# Designing a minibinder for methylmalonyl-CoA epimerase

A phenylalanine on a strand of methylmalonyl-CoA epimerase from Chlorobiales lies beneath the first helix of a 91-residue minibinder, in a site bordered by charged side chains. All structures and binding changes here are computed, not measured, with each outcome reflecting how a structure prediction model rates the interface.

Target: MFKRIDHVAIAVKSLDESLATFRQLIDAGVAKVTLEDVPAQKVKVAFLHIGDTKIEFLEPTAADSVVSKFLEKRGEGLHHIALETDEIYSEVSTVKSRGFEPLNEPRVGAEHRLVAFLHPKETNRVLVEIVGQDAGETKAH

Starting binder: NEEEKKEREENSEKFYNLQMSIYYLMMLIEEDEDMDEEKIKEYIAMLEGLEKKLEELYKKVENEEDKDEELLEELKEMLEFVRNLIKELEQ

Predicted complex (target, then binder):
């Protein structure tokens, strides 16, 4: 069963401008910002933490970034959403039986959690990420 | 050990980021109704860049003492996926 939104990601032209806008919207005393370079995606990422969830901002660092192509075609806006479940294997099986298309079997993704992606064709052209349990509980090294 | 665990986590995160990029590029290609030859070449170049990064990660993981066999299998599958996208665009 999905229990909450883990994060919402927004493609933007400028992290600095978007963070400034959202920090005016959200009380600065409750929002923590963390920054990350992601060379594999050719993006800079900012996380705006709000309670147990976060807003992710993606700024492309190169003209050939997929996020740059997204901005060219769609403009700034919603890039993907992540939905959290306690049991990803049963959740993926359930959504598949409901006619959604998992693009991959659950595997270790960000923050050492199991993840799977759904084809956006069935979700209003929004990439949906299913985020499951911590993958590190299988075996000690 | 802790160093081997961190290495596996880093490899998995690199794959996750490449995977997201590839799925998003697939979506943008599927939505593009008026591709000319220049756009097709641009998409192929982007896919070839992602393919190269997948190959680099595969080689890195394959050469590690504590090989992540599950990740190697996933990398092979994603490489096939990307190569099929390129082949479809070349037609």
């Amino acid at each position: 069963m999905f229990k909450r939104i883990d994060h919402v990601a927004i493609a933007v032209k400028s992290l600095d401008e978007s963070l400034a806008t959202f920090r005016q919207l959200i009380d600065a005393g409750v929002a923590k910002v963390t920054l990350e370079d992601v060379p594999a995606q050719k993006v800079k990422v900012a996380f705006l933490h709000i309670g147990d969830t976060k807003i992710e901002f993606l700024e492309p660092t190169a003209a050939d970034s997929v996020v740059s192509k997204f901005l060219e075609k769609r403009g700034e806006g919603l890039h993907h959403i992540a939905l959290e479940t306690d049991e990803i294997y049963s959740e993926v099986s359930t959504v598949k039986s409901r006619g959604f298309e998992p693009l991959n079997e659950p595997r270790v993704g960000a923050e050492h959690r199991l993840v799977a992606f759904l084809h956006p064709k069935e979700t209003n052209r929004v990439l949906v990420e299913i985020v499951g349990q911590d993958a590190g509980e299988t075996k000690a090294h | 050990n802790e160093e081997e665990k961190k290495e596996r986590e880093e490899n998995s995160e690199k794959f996750y980021n490449l995977q997201m990029s590839i799925y998003y590029l697939m979506m943008l290609i599927e939505e593009d109704e008026d591709m000319d030859e220049e756009k097709i070449k641009e998409y192929i170049a982007m896919l070839e860049g992602l393919e190269k990064k997948l190959e680099e990660l595969y080689k890195k993981v394959e050469n590690e003492e504590d090989k992540d066999e599950e990740l190697l299998e996933e990398l092979k599958e994603m490489l096939e996926f990307v190569r099929n996208l390129i082949k479809e665009l070349e037609q």

Mutations always refer to the binder. Each variant is made from and compared with the working design, the best so far.

1. What do Q19M and M26L do, given that Q19 rests on the target's F117 and M26 on its L103 and H119? Predicted binding is about the same. M19 keeps F117 and adds the target's N104, while L26 only grazes H119, so gain and loss may cancel.

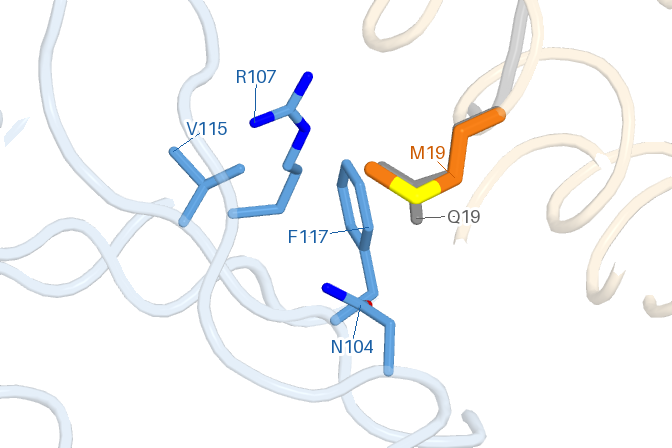
Q19M near target N104 and F117, with the old side chain gray, the new one orange and target residues blue. Throughout, dashed lines are the polar contacts of just the one model drawn; the text counts only contacts that most of the models share.

2. Does N1S matter, at a chain end with no steady target contact? It leaves predicted binding essentially unchanged. Serine finds no lasting partner either.

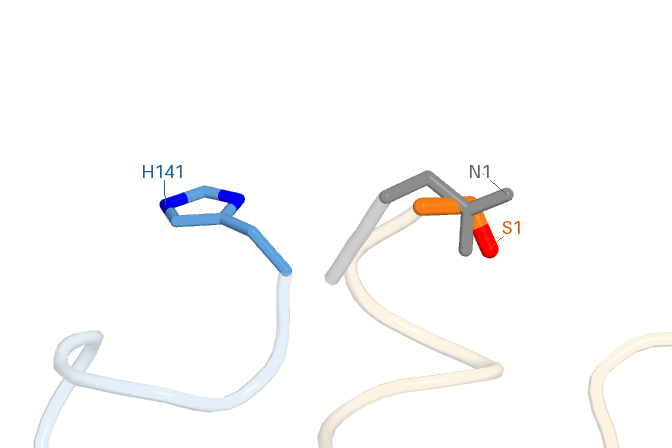
N1S with target H141.

3. On the first helix, L18 touches the target's A40 and E30 grazes its H119. What follows from L18H with E30F? Predicted binding is far weaker, and the model cannot place the binder reliably. A polar ring at 18 or a bulky one at 30 could be responsible.

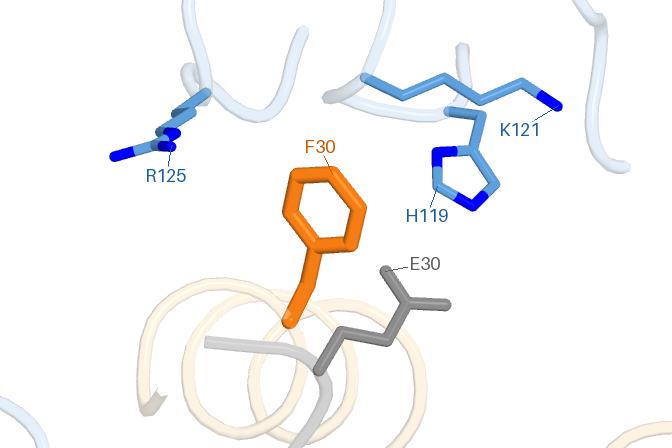
E30F near target H119, K121 and R125.

4. How do Q19L and M26H fare, replacing the residues against the target's F117 and its L103 and H119? Predicted binding weakens. L19 touches N104 and F117, but H26 hardly reaches H119, and binder Y16 and L18 lose the target's A110 and A40, respectively. The helix may sit less snugly, through either mutation.

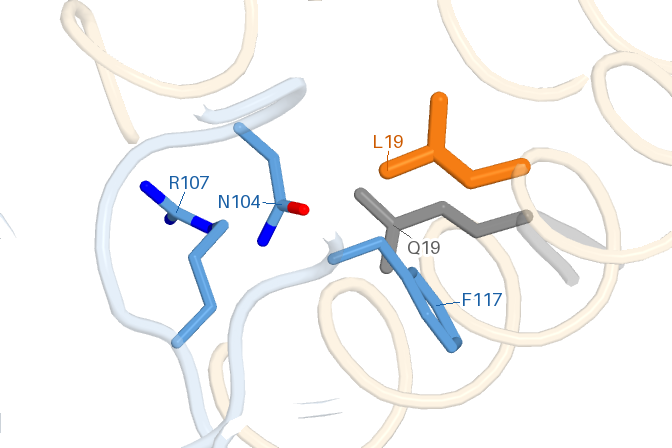
Q19L near target N104, R107 and F117.

5. E13, on the first helix, lies near the target's like-charged E36. What does E13K do? Predicted binding becomes far stronger, and this variant is the new working design. K13 forms a salt bridge with E36. Trading repulsion for attraction plausibly helps here, though it may not explain the whole gain or matter equally in every design.

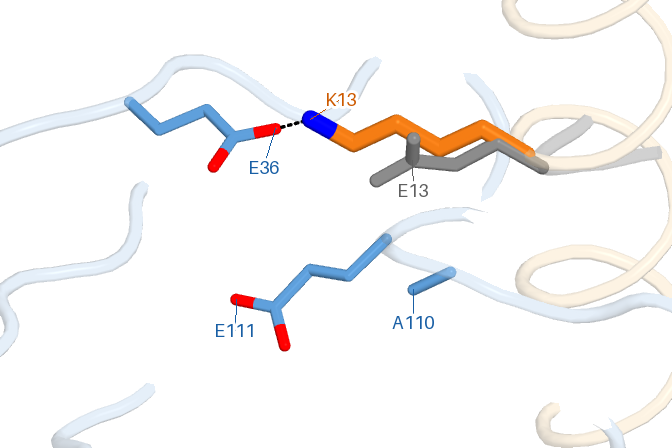
E13K near target E36, A110 and E111.

6. What happens when Q19A shortens the side chain lying on the target's F117? Much weaker binding is predicted. Alanine makes no steady contact, while binder M26 loses the target's L103 and binder E30 its hydrogen bond to H119. Position 19 probably needs enough length to reach the ring.

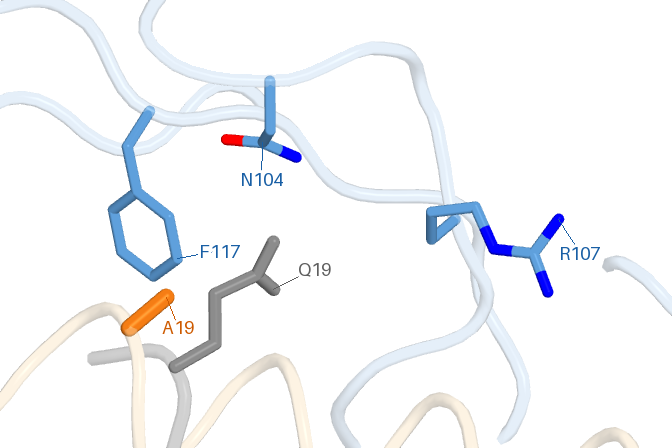
Q19A near target N104, R107 and F117.

7. Y16 lies against the target's G109, A110, V115 and F117 and hydrogen bonds to its E129. What is the effect of Y16F? Predicted binding is far weaker. The ring keeps most neighbors but loses A110 and the hydrogen bond. Only a hydroxyl is removed, suggesting that E129 needs a polar partner in this greasy patch.

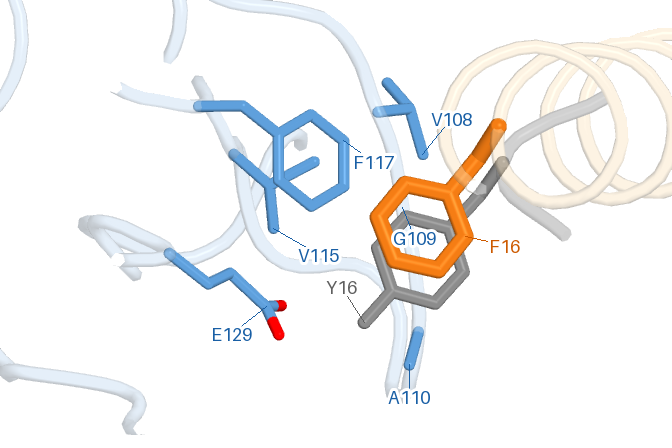
Y16F among target G109, A110, V115, F117 and E129.

8. What about Y16L with L25N, changing that tyrosine and the first-helix leucine on the target's V66? Again, predicted binding is much weaker, and no reliable pose emerges. Leucine lacks both ring and hydroxyl, and asparagine suits a valine neighbor poorly, so either could contribute.

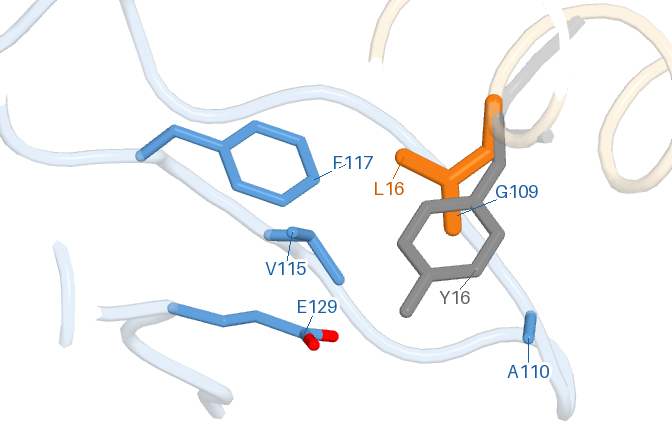
Y16L, laid onto the earlier design's pose, near target V115, F117 and E129.

9. L18 contacts the target's A40, and D32, in a loop, forms a salt bridge with its K73. How do L18P and D32N fare? The prediction is far weaker binding, with the placement uncertain. Proline may disrupt the helix and asparagine removes a charge, but their effects cannot be separated.

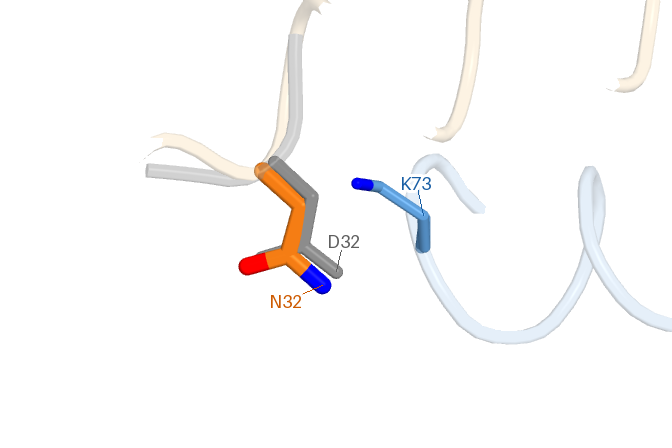
D32N, laid onto the earlier design's pose, near target K73.

10. M27 touches the target's R74 and P120, while K53, on the second helix, skims its P39, A40 and K42. What do M27F and K53R bring? Predicted binding is stronger, and both join the working design. F27 lies against the target's H119, P120 and R125. R53 hydrogen bonds to the A40 backbone, despite the positive K42 nearby. Broader packing, the new bond or both may account for the gain.

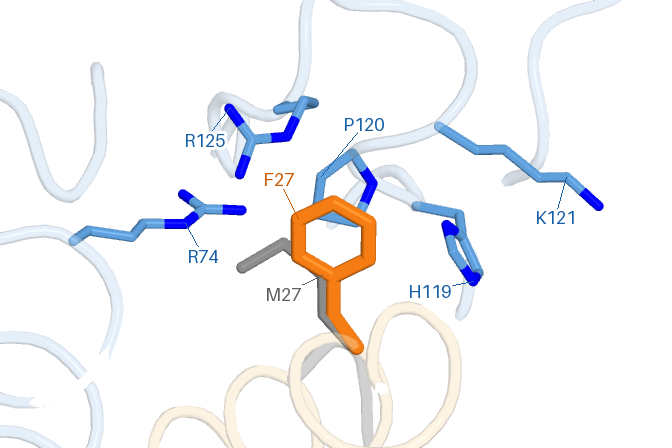
M27F near target R74, H119, P120 and R125.

11. On the first helix, S12 touches the target's V108, and N17 touches its V38 and hydrogen bonds to its Q41. Do S12A and N17Q change things? Predicted binding holds about steady. A12 retains V108, and Q17 keeps both neighbors, with a backbone hydrogen bond to Q41, and adds A40. These conservative swaps seem to fill similar roles.

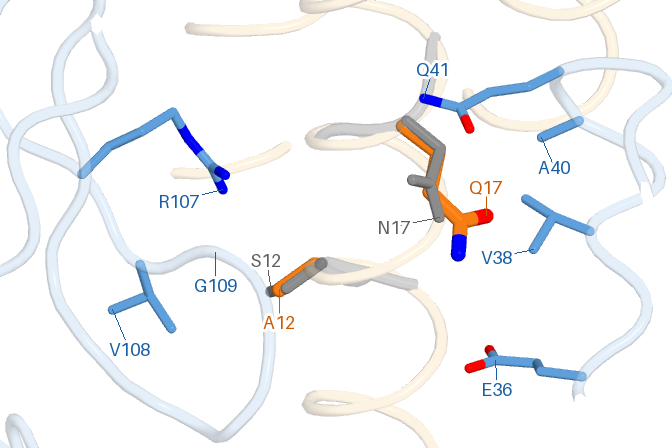
N17Q and S12A near target V38, A40, Q41 and V108.

12. What does S21D do where the first helix meets the target's V66? Weaker binding is predicted, although D21 keeps V66 and gains a hydrogen bond to the target's Q41. Stripping water from a charged group beside valine may cost more than that bond returns.

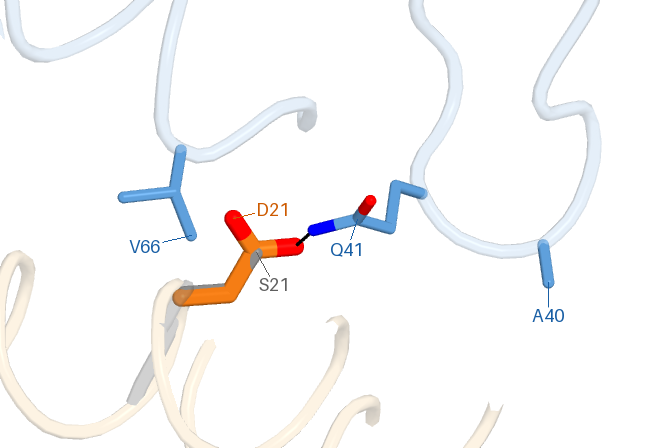
S21D near target A40, Q41 and V66.

13. K14 brushes the target's A40, and F27 covers its H119, P120 and R125. What comes of K14L with F27Q? Predicted binding turns weaker. L14 now rests on A40, while Q27 keeps P120 and hydrogen bonds to the R125 backbone but loses H119. The missing ring is a plausible cause, though K14L may share the blame.

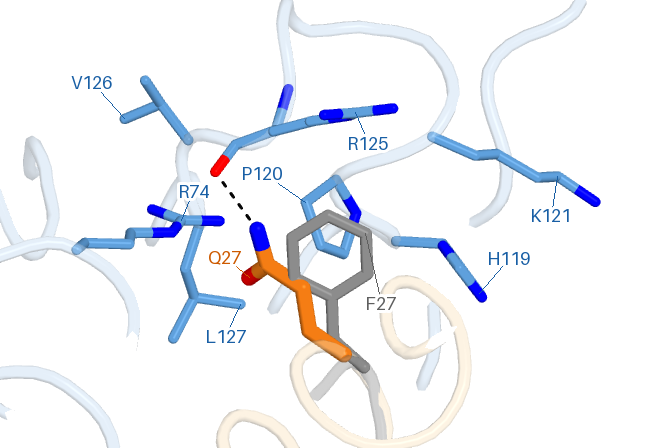
F27Q near target H119, P120 and R125.

14. Y24 touches the target's F70, H79 and L127 and hydrogen bonds to its R74, while K39, on the second helix, sits near its like-charged K73. How do Y24M and K39E fare? Stronger binding is predicted, and the working design takes both. M24 gives up the hydrogen bond, keeps the other three neighbors and adds the target's V66. E39 forms a salt bridge with K73, albeit near the target's negative E72. A flexible hydrophobic fit, better charge pairing or both could be at work.

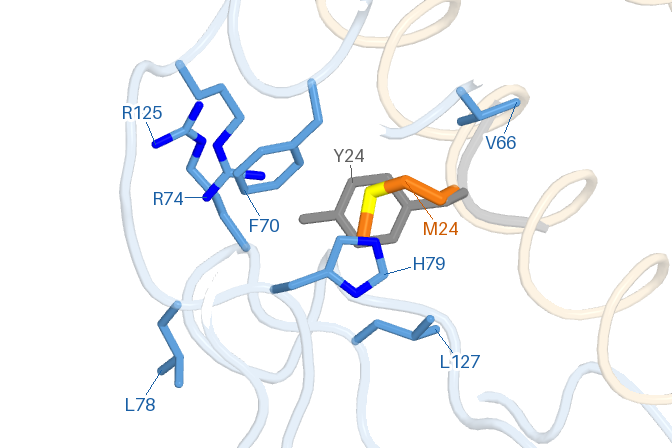
Y24M among target V66, F70, R74, H79 and L127.

15. K13 pairs with the target's E36, and Y43, on the second helix, leans on its K69. What do K13E and Y43F do? Predicted binding barely moves. F43 keeps K69, and E13 touches the target's A110 but again faces a like charge. The contacts do not explain why this reversal costs so little; the intervening mutations or Y43F may compensate.

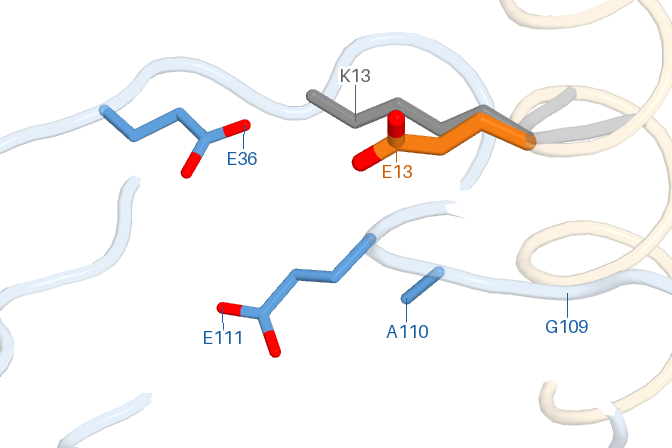
K13E near target E36, A110 and E111.

16. E42, on the second helix, forms a salt bridge with the target's K69, close to its E72. What does E42D do? There is no appreciable change in predicted binding. Aspartate keeps the same attraction and repulsion, so the extra length appears unnecessary.

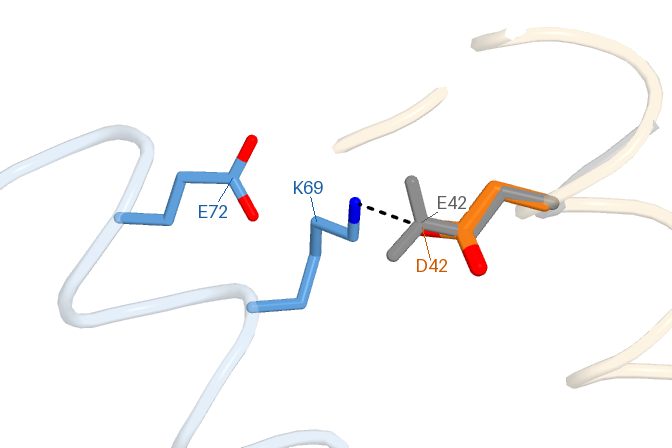
E42D near target K69 and E72.

17. On the third helix, E74 touches the target's R107. What follows from E74W? Predicted binding stays level. Tryptophan keeps R107 and adds the target's V108, suggesting that extra bulk here offers little net benefit.

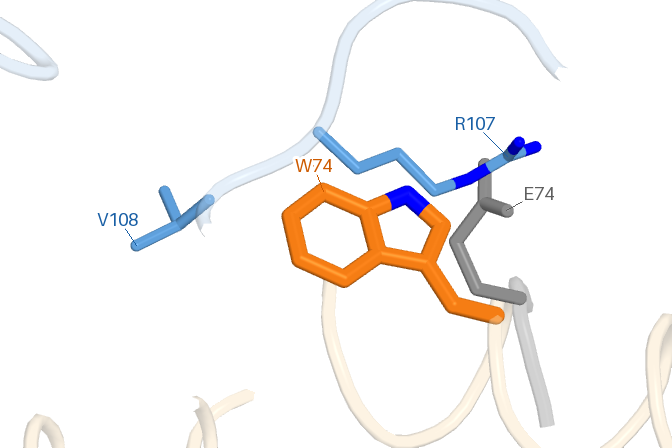
E74W near target R107 and V108.

18. F27 lies on the target's H119, P120 and R125, and D68, in a loop, pairs with its R107. How do F27Y and D68S fare? The prediction is for similar binding. Y27 keeps all three contacts, while S68 has no steady partner. Either ring seems acceptable, and this salt bridge may be dispensable.

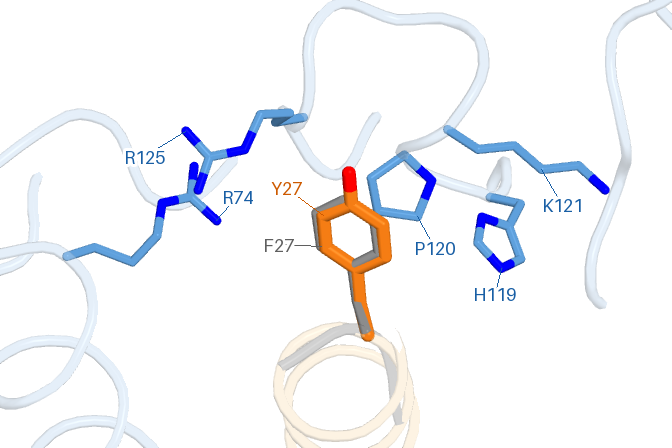
F27Y near target H119, P120 and R125.

19. L25 rests on the target's V66, and E39 pairs with its K73. What results from L25V with E39A? Predicted binding is weaker. V25 still touches V66, but A39 loses steady contact, and several hydrogen bonds elsewhere disappear. The lost salt bridge may matter, as may valine's shorter reach and poorer fit in a helix.

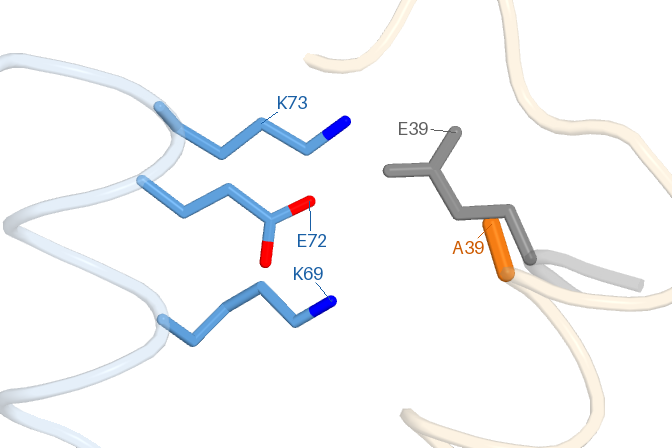
E39A near target K69, E72 and K73.

The best design is variant 14, carrying E13K, Y24M, M27F, K39E and K53R. Its modelled interface is confident, and its predicted binding is far stronger than the starting binder's.

Final binder: NEEEKKEREENSKKFYNLQMSIYMLMFLIEEDEDMDEEEIKEYIAMLEGLEKRLEELYKKVENEEDKDEELLEELKEMLEFVRNLIKELEQ

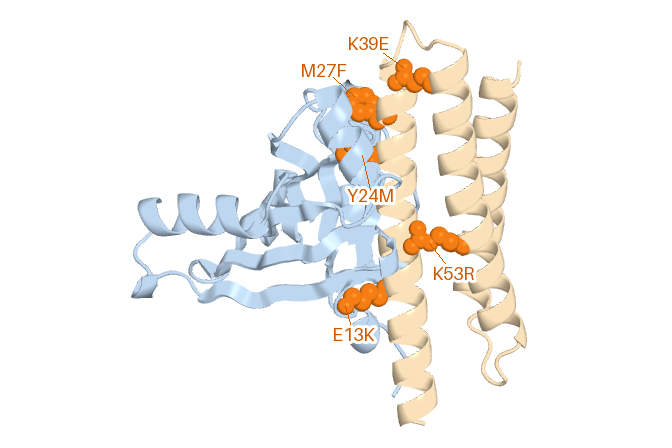
The final complex, with the target pale blue, the binder pale orange and side chains that differ from the start as orange spheres.

The predictions favor a first helix that covers the target's F117 and neighboring hydrophobic patches. The clearest needs are tyrosine at binder position 16, with its hydroxyl on the target's E129, and a side chain at 19 long enough to reach F117. Paired mutations give less certain support to methionine at 24 against the target's V66, F70 and L127, an aromatic ring at 27 against its P120, and leucine at 18 and 25.

Around this core, the predictions favor lysine at binder position 13 facing the target's E36, although that benefit depends on context. More tentatively, they favor glutamate at 39 facing its K73 and arginine at 53 reaching its A40 backbone. They argue against removing the hydroxyl at 16, shrinking 19 to alanine, placing aspartate at 21 beside the target's V66, and probably putting proline within the first helix.